Mutational analysis of a minibinder against a DUF4186 domain-containing protein

The target is a DUF4186 domain-containing protein from Pseudomonadota.

Target sequence: MTRLPAREVNVKPTEQCWQRLQTSPFRARFRLNTHDAAYLHAKGLPQVLAHAREFIARRLAAAHPANDGKQTPMRGHPVFVAQHATATCCRGCLEKWHGIPRGVPLSPAQQAYSVEMIALWLQRRAPAAPAPAPAPAAPQQLELLPPGGRER

Starting binder sequence: GKEEVKMALDFIDEFPDDEILYFLLYNKKGKKLLDKKLSAKEARKFIEEEAKKGDLLIEIYYSAQ

Computed backbone of the complex, before any changes:
Amino acid sequence: MTRLPAREVNVKPTEQCWQRLQTSPFRARFRLNTHDAAYLHAKGLPQVLAHAREFIARRLAAAHPANDGKQTPMRGHPVFVAQHATATCCRGCLEKWHGIPRGVPLSPAQQAYSVEMIALWLQRRAPAAPAPAPAPAAPQQLELLPPGGRER
Amino acid sequence: GKEEVKMALDFIDEFPDDEILYFLLYNKKGKKLLDKKLSAKEARKFIEEEAKKGDLLIEIYYSAQ
């Protein structure tokens, strides 16, 4: 395999960190559960990434965010799982894994980088199309409900 | 449970003994057993001892400070 020219050293920072994250047994073990995967599928990636931008801005962007180290919940949204998996979950992790210094507000570029890491993980680790969607909020009220139409 | 203990120990193994980590541990009845910063060495010892007593729920964080 021929080596690429010196310009190829411009491999995107997110891809470089992605490769490093795969060597961590802890970070590499994260997976979406079925509930979070269904949520991601139902909302779609663009809307879930809008949530990610909001979480990053609200919970992490300040120079000294509240809840030192505990800025990101462990569960309750697929973005939270992605944040722990990509080490975009707290300012200490952002510094250790991504070289983003704590004690200084996140710049817009640093916030966008964090969301890009989240997007990359969600795209690469979300299950393929989930099993058929759960019953709608207002199912048909027929006496003859389909077998398994109420599967949880 | 046993999987959470394994995840916590795998995380701790990524750090030198003096690295400061943040752990939140509960027993299976929901009692908080730990909610503070510890060195990696101290955290490993605490988690291993508490895991002998029963199932644990472990949340793992890295100290930002």

All structures and binding effects reported here are computed, and none has been measured.

(1) The first variant, p.Glu14Leu, replaces a glutamate in the binder's first helix that hydrogen bonds to target Ser24. It comes out far behind the starting design in the prediction and is dropped. No reliable pose is obtained, so the lost contacts cannot be traced, but a short, nonpolar side chain presumably cannot make the polar interactions that glutamate reaches.

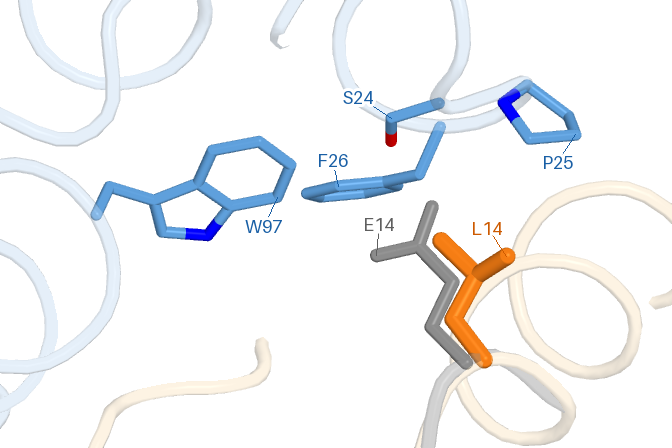
The p.Glu14Leu variant laid onto the earlier pose, with the old side chain gray, the new one orange, and target Ser24, Pro25, Phe26 and Trp97 blue. Dashes in these pictures mark polar contacts in a single prediction; the text goes by what most predictions agree on, which may be fewer bonds.

(2) In the binder's third strand, p.Tyr61Glu removes a ring that rests against target Gly69, Lys70 and Met74. The predicted effect is positive, and the variant becomes the running best. Glu61 keeps only the Met74 contact, but the binder shifts, bringing its Phe11, Tyr62 and Ser63 against target Cys93, Met74 and Cys90, respectively. Losing the bulky ring probably lets the surrounding residues settle closer.

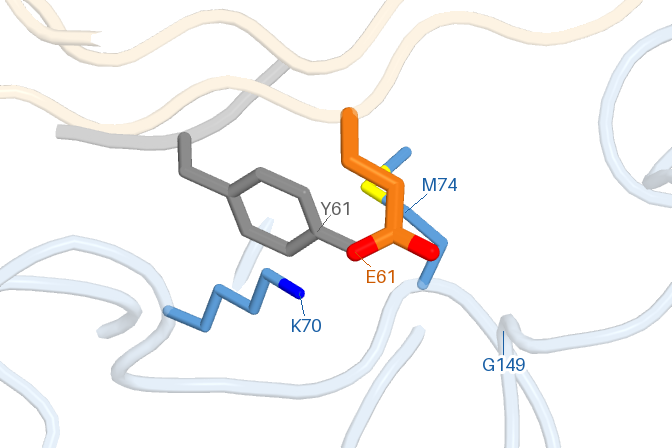
The p.Tyr61Glu site with target Lys70, Met74 and Gly149, the old binder laid onto the new pose.

(3) The mutation p.Ile60Leu alters the adjacent strand residue, which only grazes target Met74. The prediction is essentially unchanged, and Ile60 stays. Leucine makes the same marginal contact, suggesting that either branching pattern suits a hydrophobic side chain of this size.

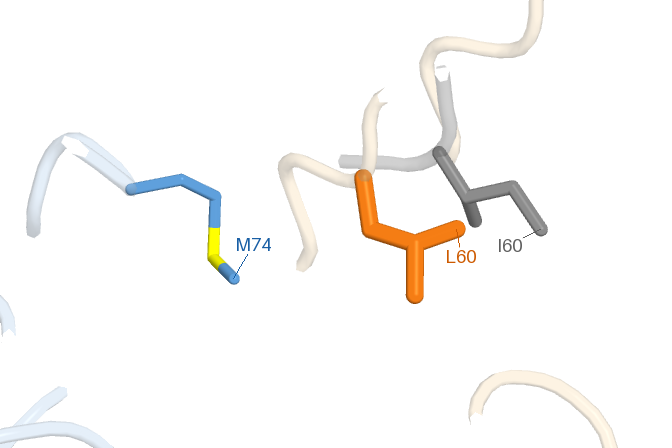
The p.Ile60Leu site beside target Met74.

(4) Also in the third strand, p.Glu59Phe replaces a glutamate lying against target Leu145. The variant comes out level with the running best and is not kept. Phe59 contacts target Met74, while binder Ser63 trades its hydrogen bond to the backbone of target Gly69 for simple packing. These changes may offset each other.

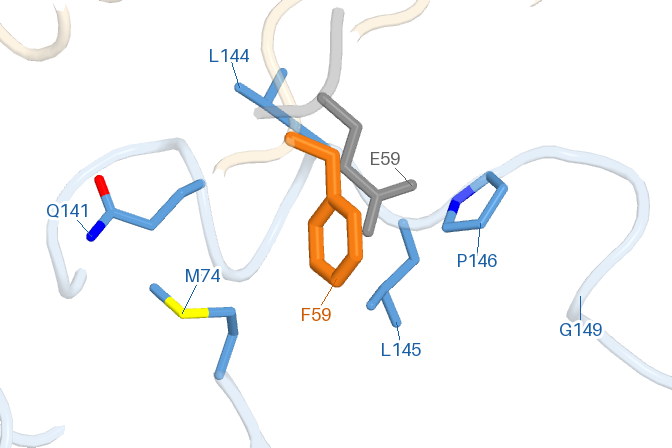
The p.Glu59Phe site with target residues including Met74, Leu144 and Leu145.

(5) With p.Glu59Thr, the same glutamate next to target Leu145 gives way to a small, β-branched residue. The computed effect is neutral, and the running best stands. Thr59 has no persistent contact with the target, which implies that touching Leu145 contributes little.

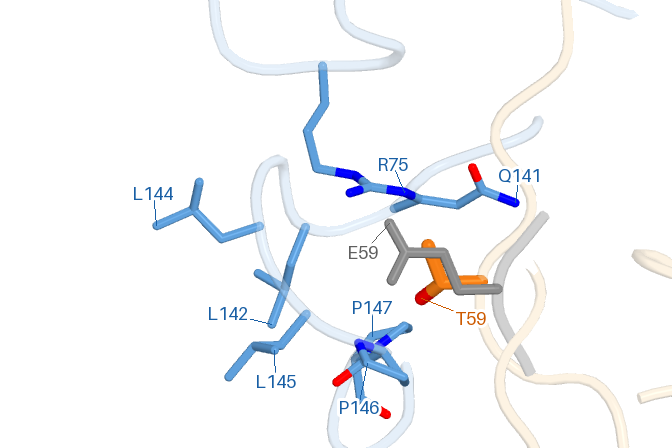
The p.Glu59Thr site with target residues including Arg75, Leu144 and Leu145.

(6) In the binder's second strand, p.Lys37Gly removes a lysine that forms a salt bridge with target Asp68. The variant is predicted to bind about as well as the running best and is not adopted. The bridge disappears, while binder Glu3 pairs with target Arg29 and binder Ser63 packs against target Gly69. The original bridge may be worth little, as is common near solvent, or the new contacts may compensate.

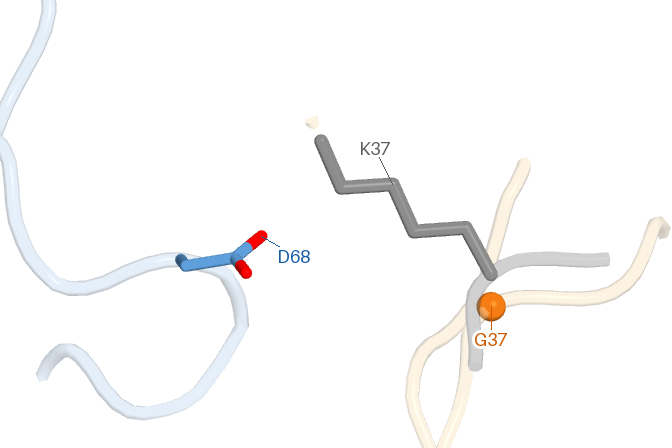
The p.Lys37Gly site and target Asp68.

(7) The mutation p.Glu4Phe puts an aromatic ring at a first-helix position that has no stable contact with the target. It makes no appreciable difference to the prediction, and Glu4 remains. Phe4 finds no partner either, and binder Met7 loses its contact with target Arg29. The ring apparently adds no useful buried surface here.

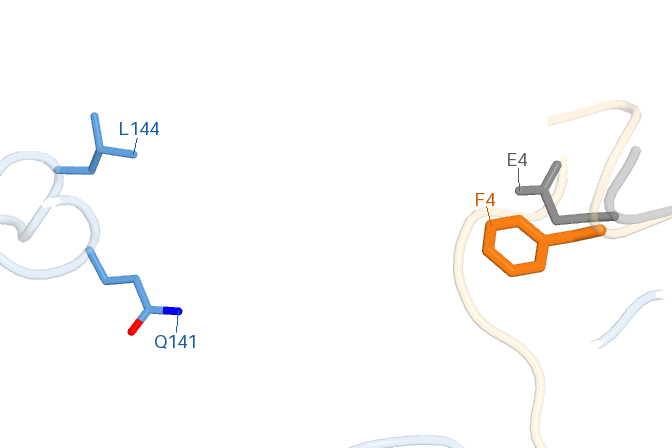
The p.Glu4Phe site with target Gln141 and Leu144.

(8) Further along that helix, p.Phe11His changes a residue that sits against target Phe26 and Cys93. The mutation is computed to be strongly unfavorable and is discarded. The binder can no longer be placed with confidence. Histidine is aromatic but smaller and much more polar, so it is probably a poor match for this hydrophobic patch.

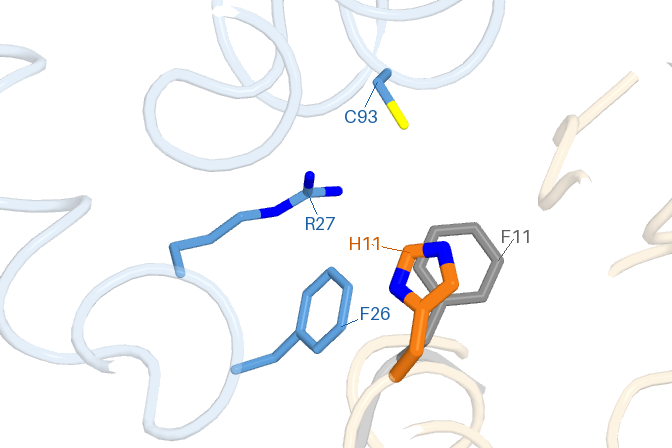
The p.Phe11His site with target Phe26, Arg27 and Cys93.

(9) The variant p.Glu59Leu substitutes an aliphatic side chain for the third-strand glutamate that touches target Leu145. It ties with the running best in the prediction and is not carried forward. Like threonine, leucine makes no lasting target contact, so this side chain seems to matter little in the current design.

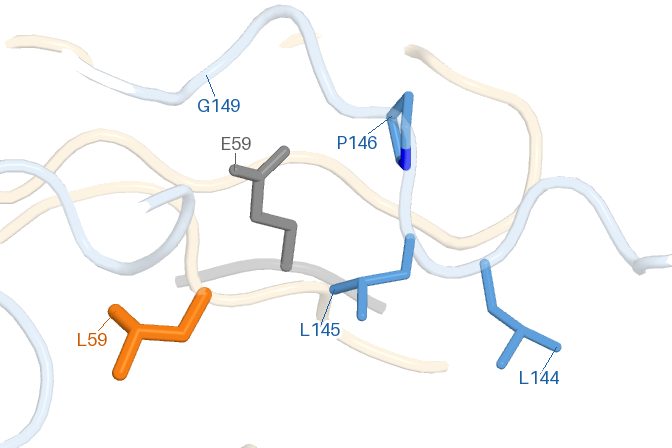
The p.Glu59Leu site with target Leu144, Leu145, Pro146 and Gly149.

(10) In p.Glu61Phe, the third-strand glutamate that contacts target Met74 becomes aromatic. The variant is predicted to bind much worse, and Glu61 is retained. Phe61 leans on target Lys70, as the original tyrosine does, and the pose moves. Binder Tyr62 gains target Cys90 but loses target Phe26, binder Phe11 leaves target Cys93, and binder Ser63 loses its hydrogen bond to target Gly69. Together with variant 2, this suggests that a ring at position 61 holds the binder in a poorer orientation.

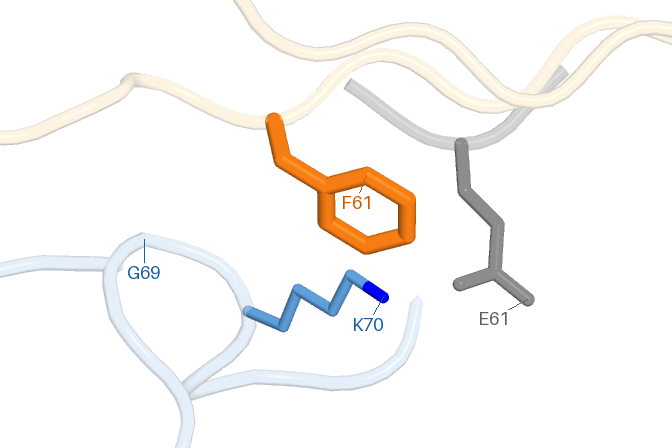
The p.Glu61Phe site with target Gly69 and Lys70, the old binder laid onto the new pose.

(11) The mutation p.Glu14Asp shortens the first-helix glutamate by one methylene group. In the running best, Glu14 hydrogen bonds to target Ser24 and Trp97, forms a salt bridge with target Arg27, and bonds through its backbone to target Lys96. It also packs against the last three. The predicted effect is strongly negative, so Glu14 stays. Asp14 keeps most of these interactions but loses the hydrogen bond to Trp97 and the packing against Arg27 and Lys96. Charge alone appears insufficient without the reach of glutamate.

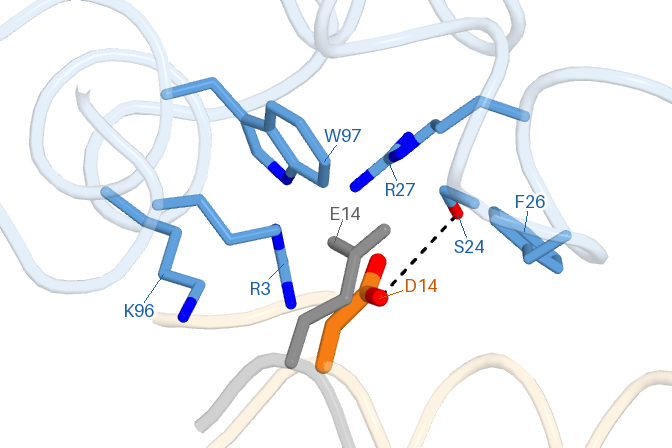
The p.Glu14Asp site with target residues including Ser24, Arg27, Lys96 and Trp97.

(12) In the third strand, p.Tyr62Val replaces a tyrosine in contact with target Phe26 and Met74. The variant comes out ahead in the prediction and becomes the running best, now carrying Glu61 and Val62. Valine keeps only the Phe26 contact, and binder Ser63 loses both its hydrogen bond to target Gly69 and its contact with target Cys90. These losses do not explain the gain, although valine's preference for β-strands may contribute.

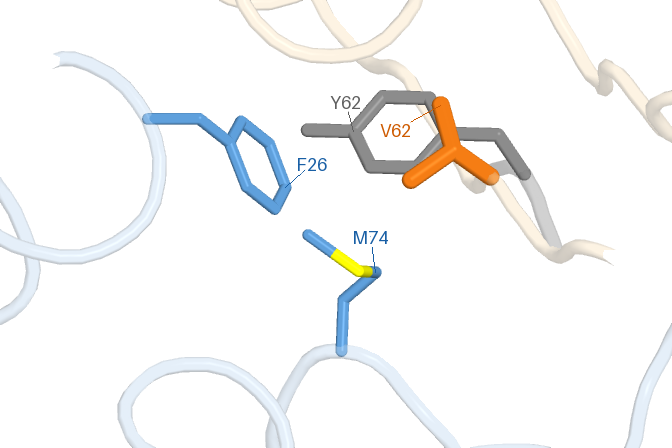
The p.Tyr62Val site with target Phe26 and Met74.

(13) The mutation p.Lys6Arg exchanges one basic residue for another in the first helix, close to the likewise positive target Arg29. The computed effect is negligible, and Lys6 is kept. Arg6 packs against Arg29, but the like charges remain close, which may cancel any benefit from the added contact.

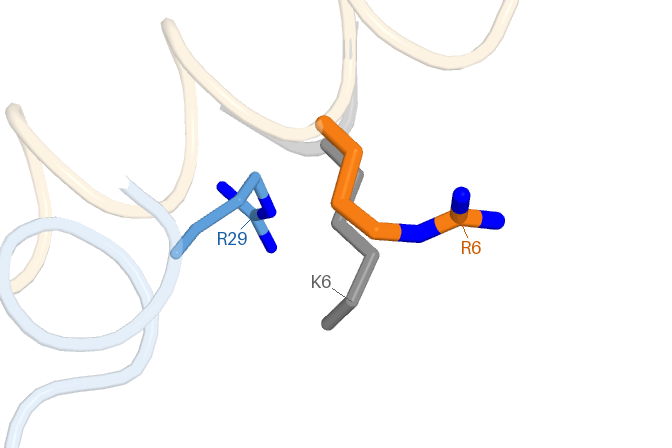
The p.Lys6Arg site beside target Arg29.

(14) With p.Ile60Ser, a small polar residue replaces the third-strand isoleucine that lightly brushes target Met74. The variant falls far behind in the prediction and is set aside. Ser60 has no consistent target contact, and the binder repositions. Its Glu59 loses a salt bridge that the running best makes with target Arg75, and its Glu61 leaves target Met74, although its Glu14 gains packing against target Arg27 and its Ser63 bonds to target Gly69 again. Since leucine is tolerated, hydrophobic bulk here probably supports the binder's own structure and the placement of the strand.

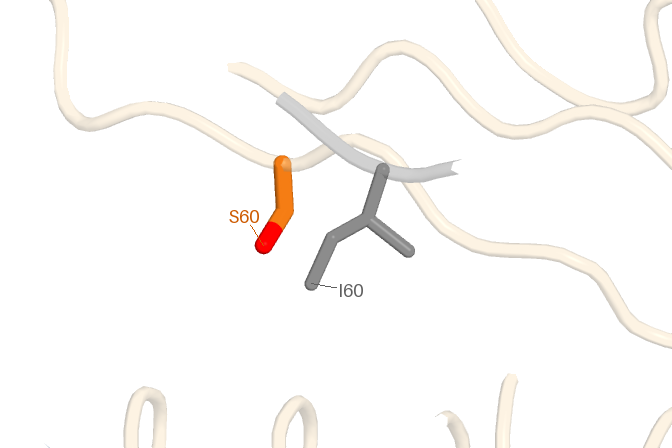
The p.Ile60Ser site, with the old binder laid onto the new pose and no target residue near enough to be drawn.

(15) The mutation p.Glu14Asp recurs, now in the design containing Val62. Here binder Glu14 has the same polar links to target Ser24, Arg27, Lys96 and Trp97, and packs against the last two. The mutation is again computed to be highly unfavorable and is not kept. Aspartate loses the Trp97 hydrogen bond and the Lys96 packing in both backgrounds, strengthening the inference that side-chain length matters.

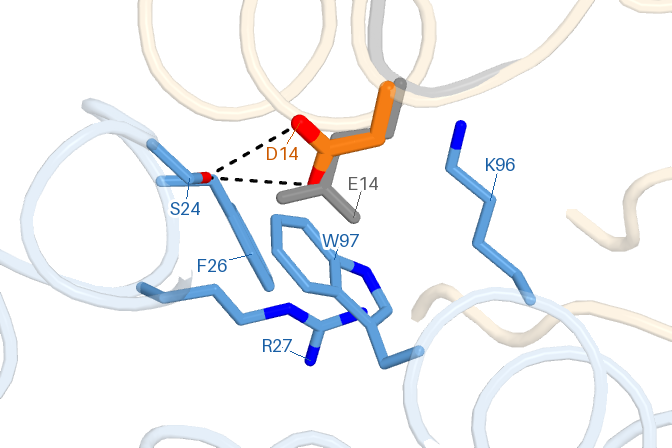
The p.Glu14Asp site with target Ser24, Phe26, Arg27, Lys96 and Trp97.

(16) The variant p.Phe11Val places a small hydrophobic residue where the first helix meets target Phe26 and Cys93. It is predicted to bind far worse, and Phe11 remains. As with histidine, no dependable pose emerges. Hydrophobicity alone seems no more adequate than aromaticity alone, and the patch probably needs a large nonpolar surface.

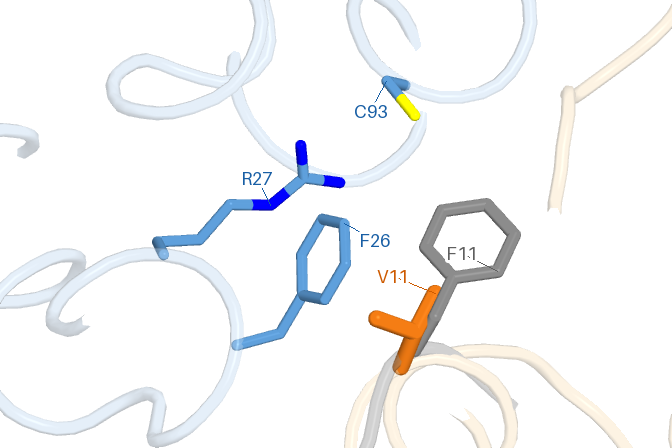
The p.Phe11Val variant laid onto the earlier pose, with target Phe26, Arg27 and Cys93.

(17) The mutation p.Glu59Phe also recurs, this time replacing a glutamate that forms a salt bridge with target Arg75. It is computed to be favorable, and the variant becomes the running best. Phe59 hydrogen bonds to Arg75 through its backbone, binder Ile60 makes a main-chain hydrogen bond with the main chain of target Met74, and binder Glu61 exchanges its Met74 contact for a hydrogen bond to the backbone of target Gln71. Binder Met7 gains target Met74 and loses target Phe30. The benefit seems to come from closer pairing of the strand with this target loop rather than from contacts of the ring. The sequence differs from variant 4 only at position 62, so the effect appears to depend on Val62.

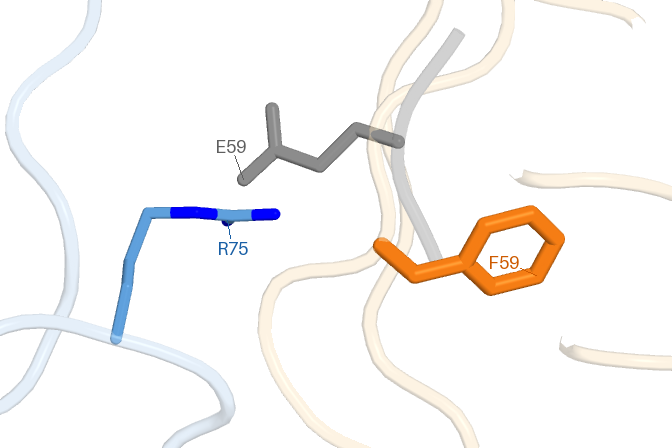
The p.Glu59Phe site beside target Arg75.

(18) At the binder's C-terminus, p.Gln65Asn shortens a loop residue that lies against target Gly69 and hydrogen bonds to its backbone. The predicted effect is negative, and Gln65 is retained. Asn65 instead bonds to target Gln71 and, through its backbone, to target Arg102. The shorter amide may be unable to reach Gly69, and the replacement bonds apparently do not make up for it.

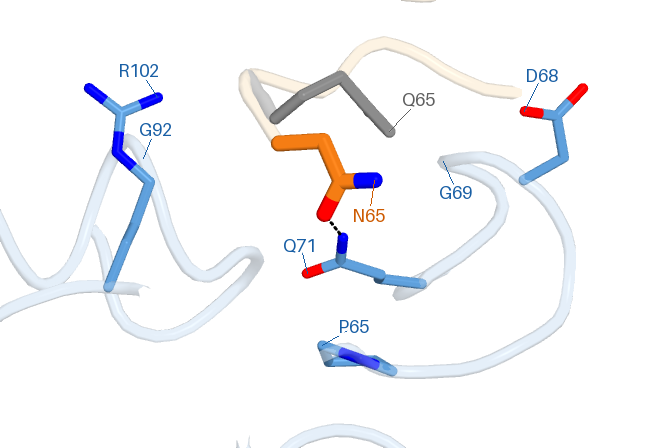
The p.Gln65Asn site with target residues including Gly69, Gln71 and Arg102.

The best design overall is variant 17, which combines p.Tyr61Glu, p.Tyr62Val and p.Glu59Phe. It is predicted to bind far better than the starting design, and its interface is modelled with confidence.

Final binder sequence: GKEEVKMALDFIDEFPDDEILYFLLYNKKGKKLLDKKLSAKEARKFIEEEAKKGDLLIFIEVSAQ

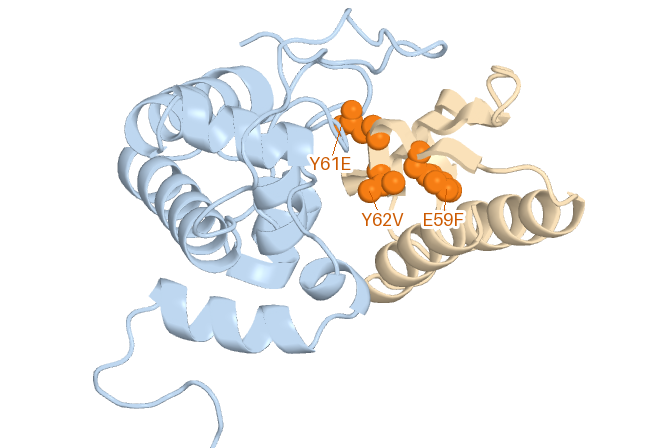
The final complex, with the target pale blue, the binder pale orange, and the side chains changed by p.Glu59Phe, p.Tyr61Glu and p.Tyr62Val as orange spheres.

The predictions favor a binder that engages this target with both a helix and a strand. The helix supplies two anchors. Position 11 calls for a large nonpolar ring against target Phe26 and Cys93, and neither histidine nor valine substitutes for it. Position 14 calls for glutamate, which reaches target Ser24, Arg27, Lys96 and Trp97 together. Both leucine and the seemingly conservative aspartate carry large predicted penalties there.

On the strand, the predictions favor residues that let it follow the target loop from Gly69 to Arg75 and form hydrogen bonds involving the backbone. Position 60 needs hydrophobic bulk, isoleucine or leucine rather than serine, despite its slight side-chain contact with the target. Position 61 does best with glutamate, which in the final model bonds to the backbone of target Gln71 and Thr72, and aromatic rings are best avoided there. Valine is preferred to tyrosine at position 62, and phenylalanine at position 59 helps only once that valine is present, so a neutral mutation can merit retesting after a neighbor changes. At position 65, glutamine is favored over asparagine, probably for its reach to target Gly69. The single substitutions tested at binder positions 4, 6 and 37 have little computed effect.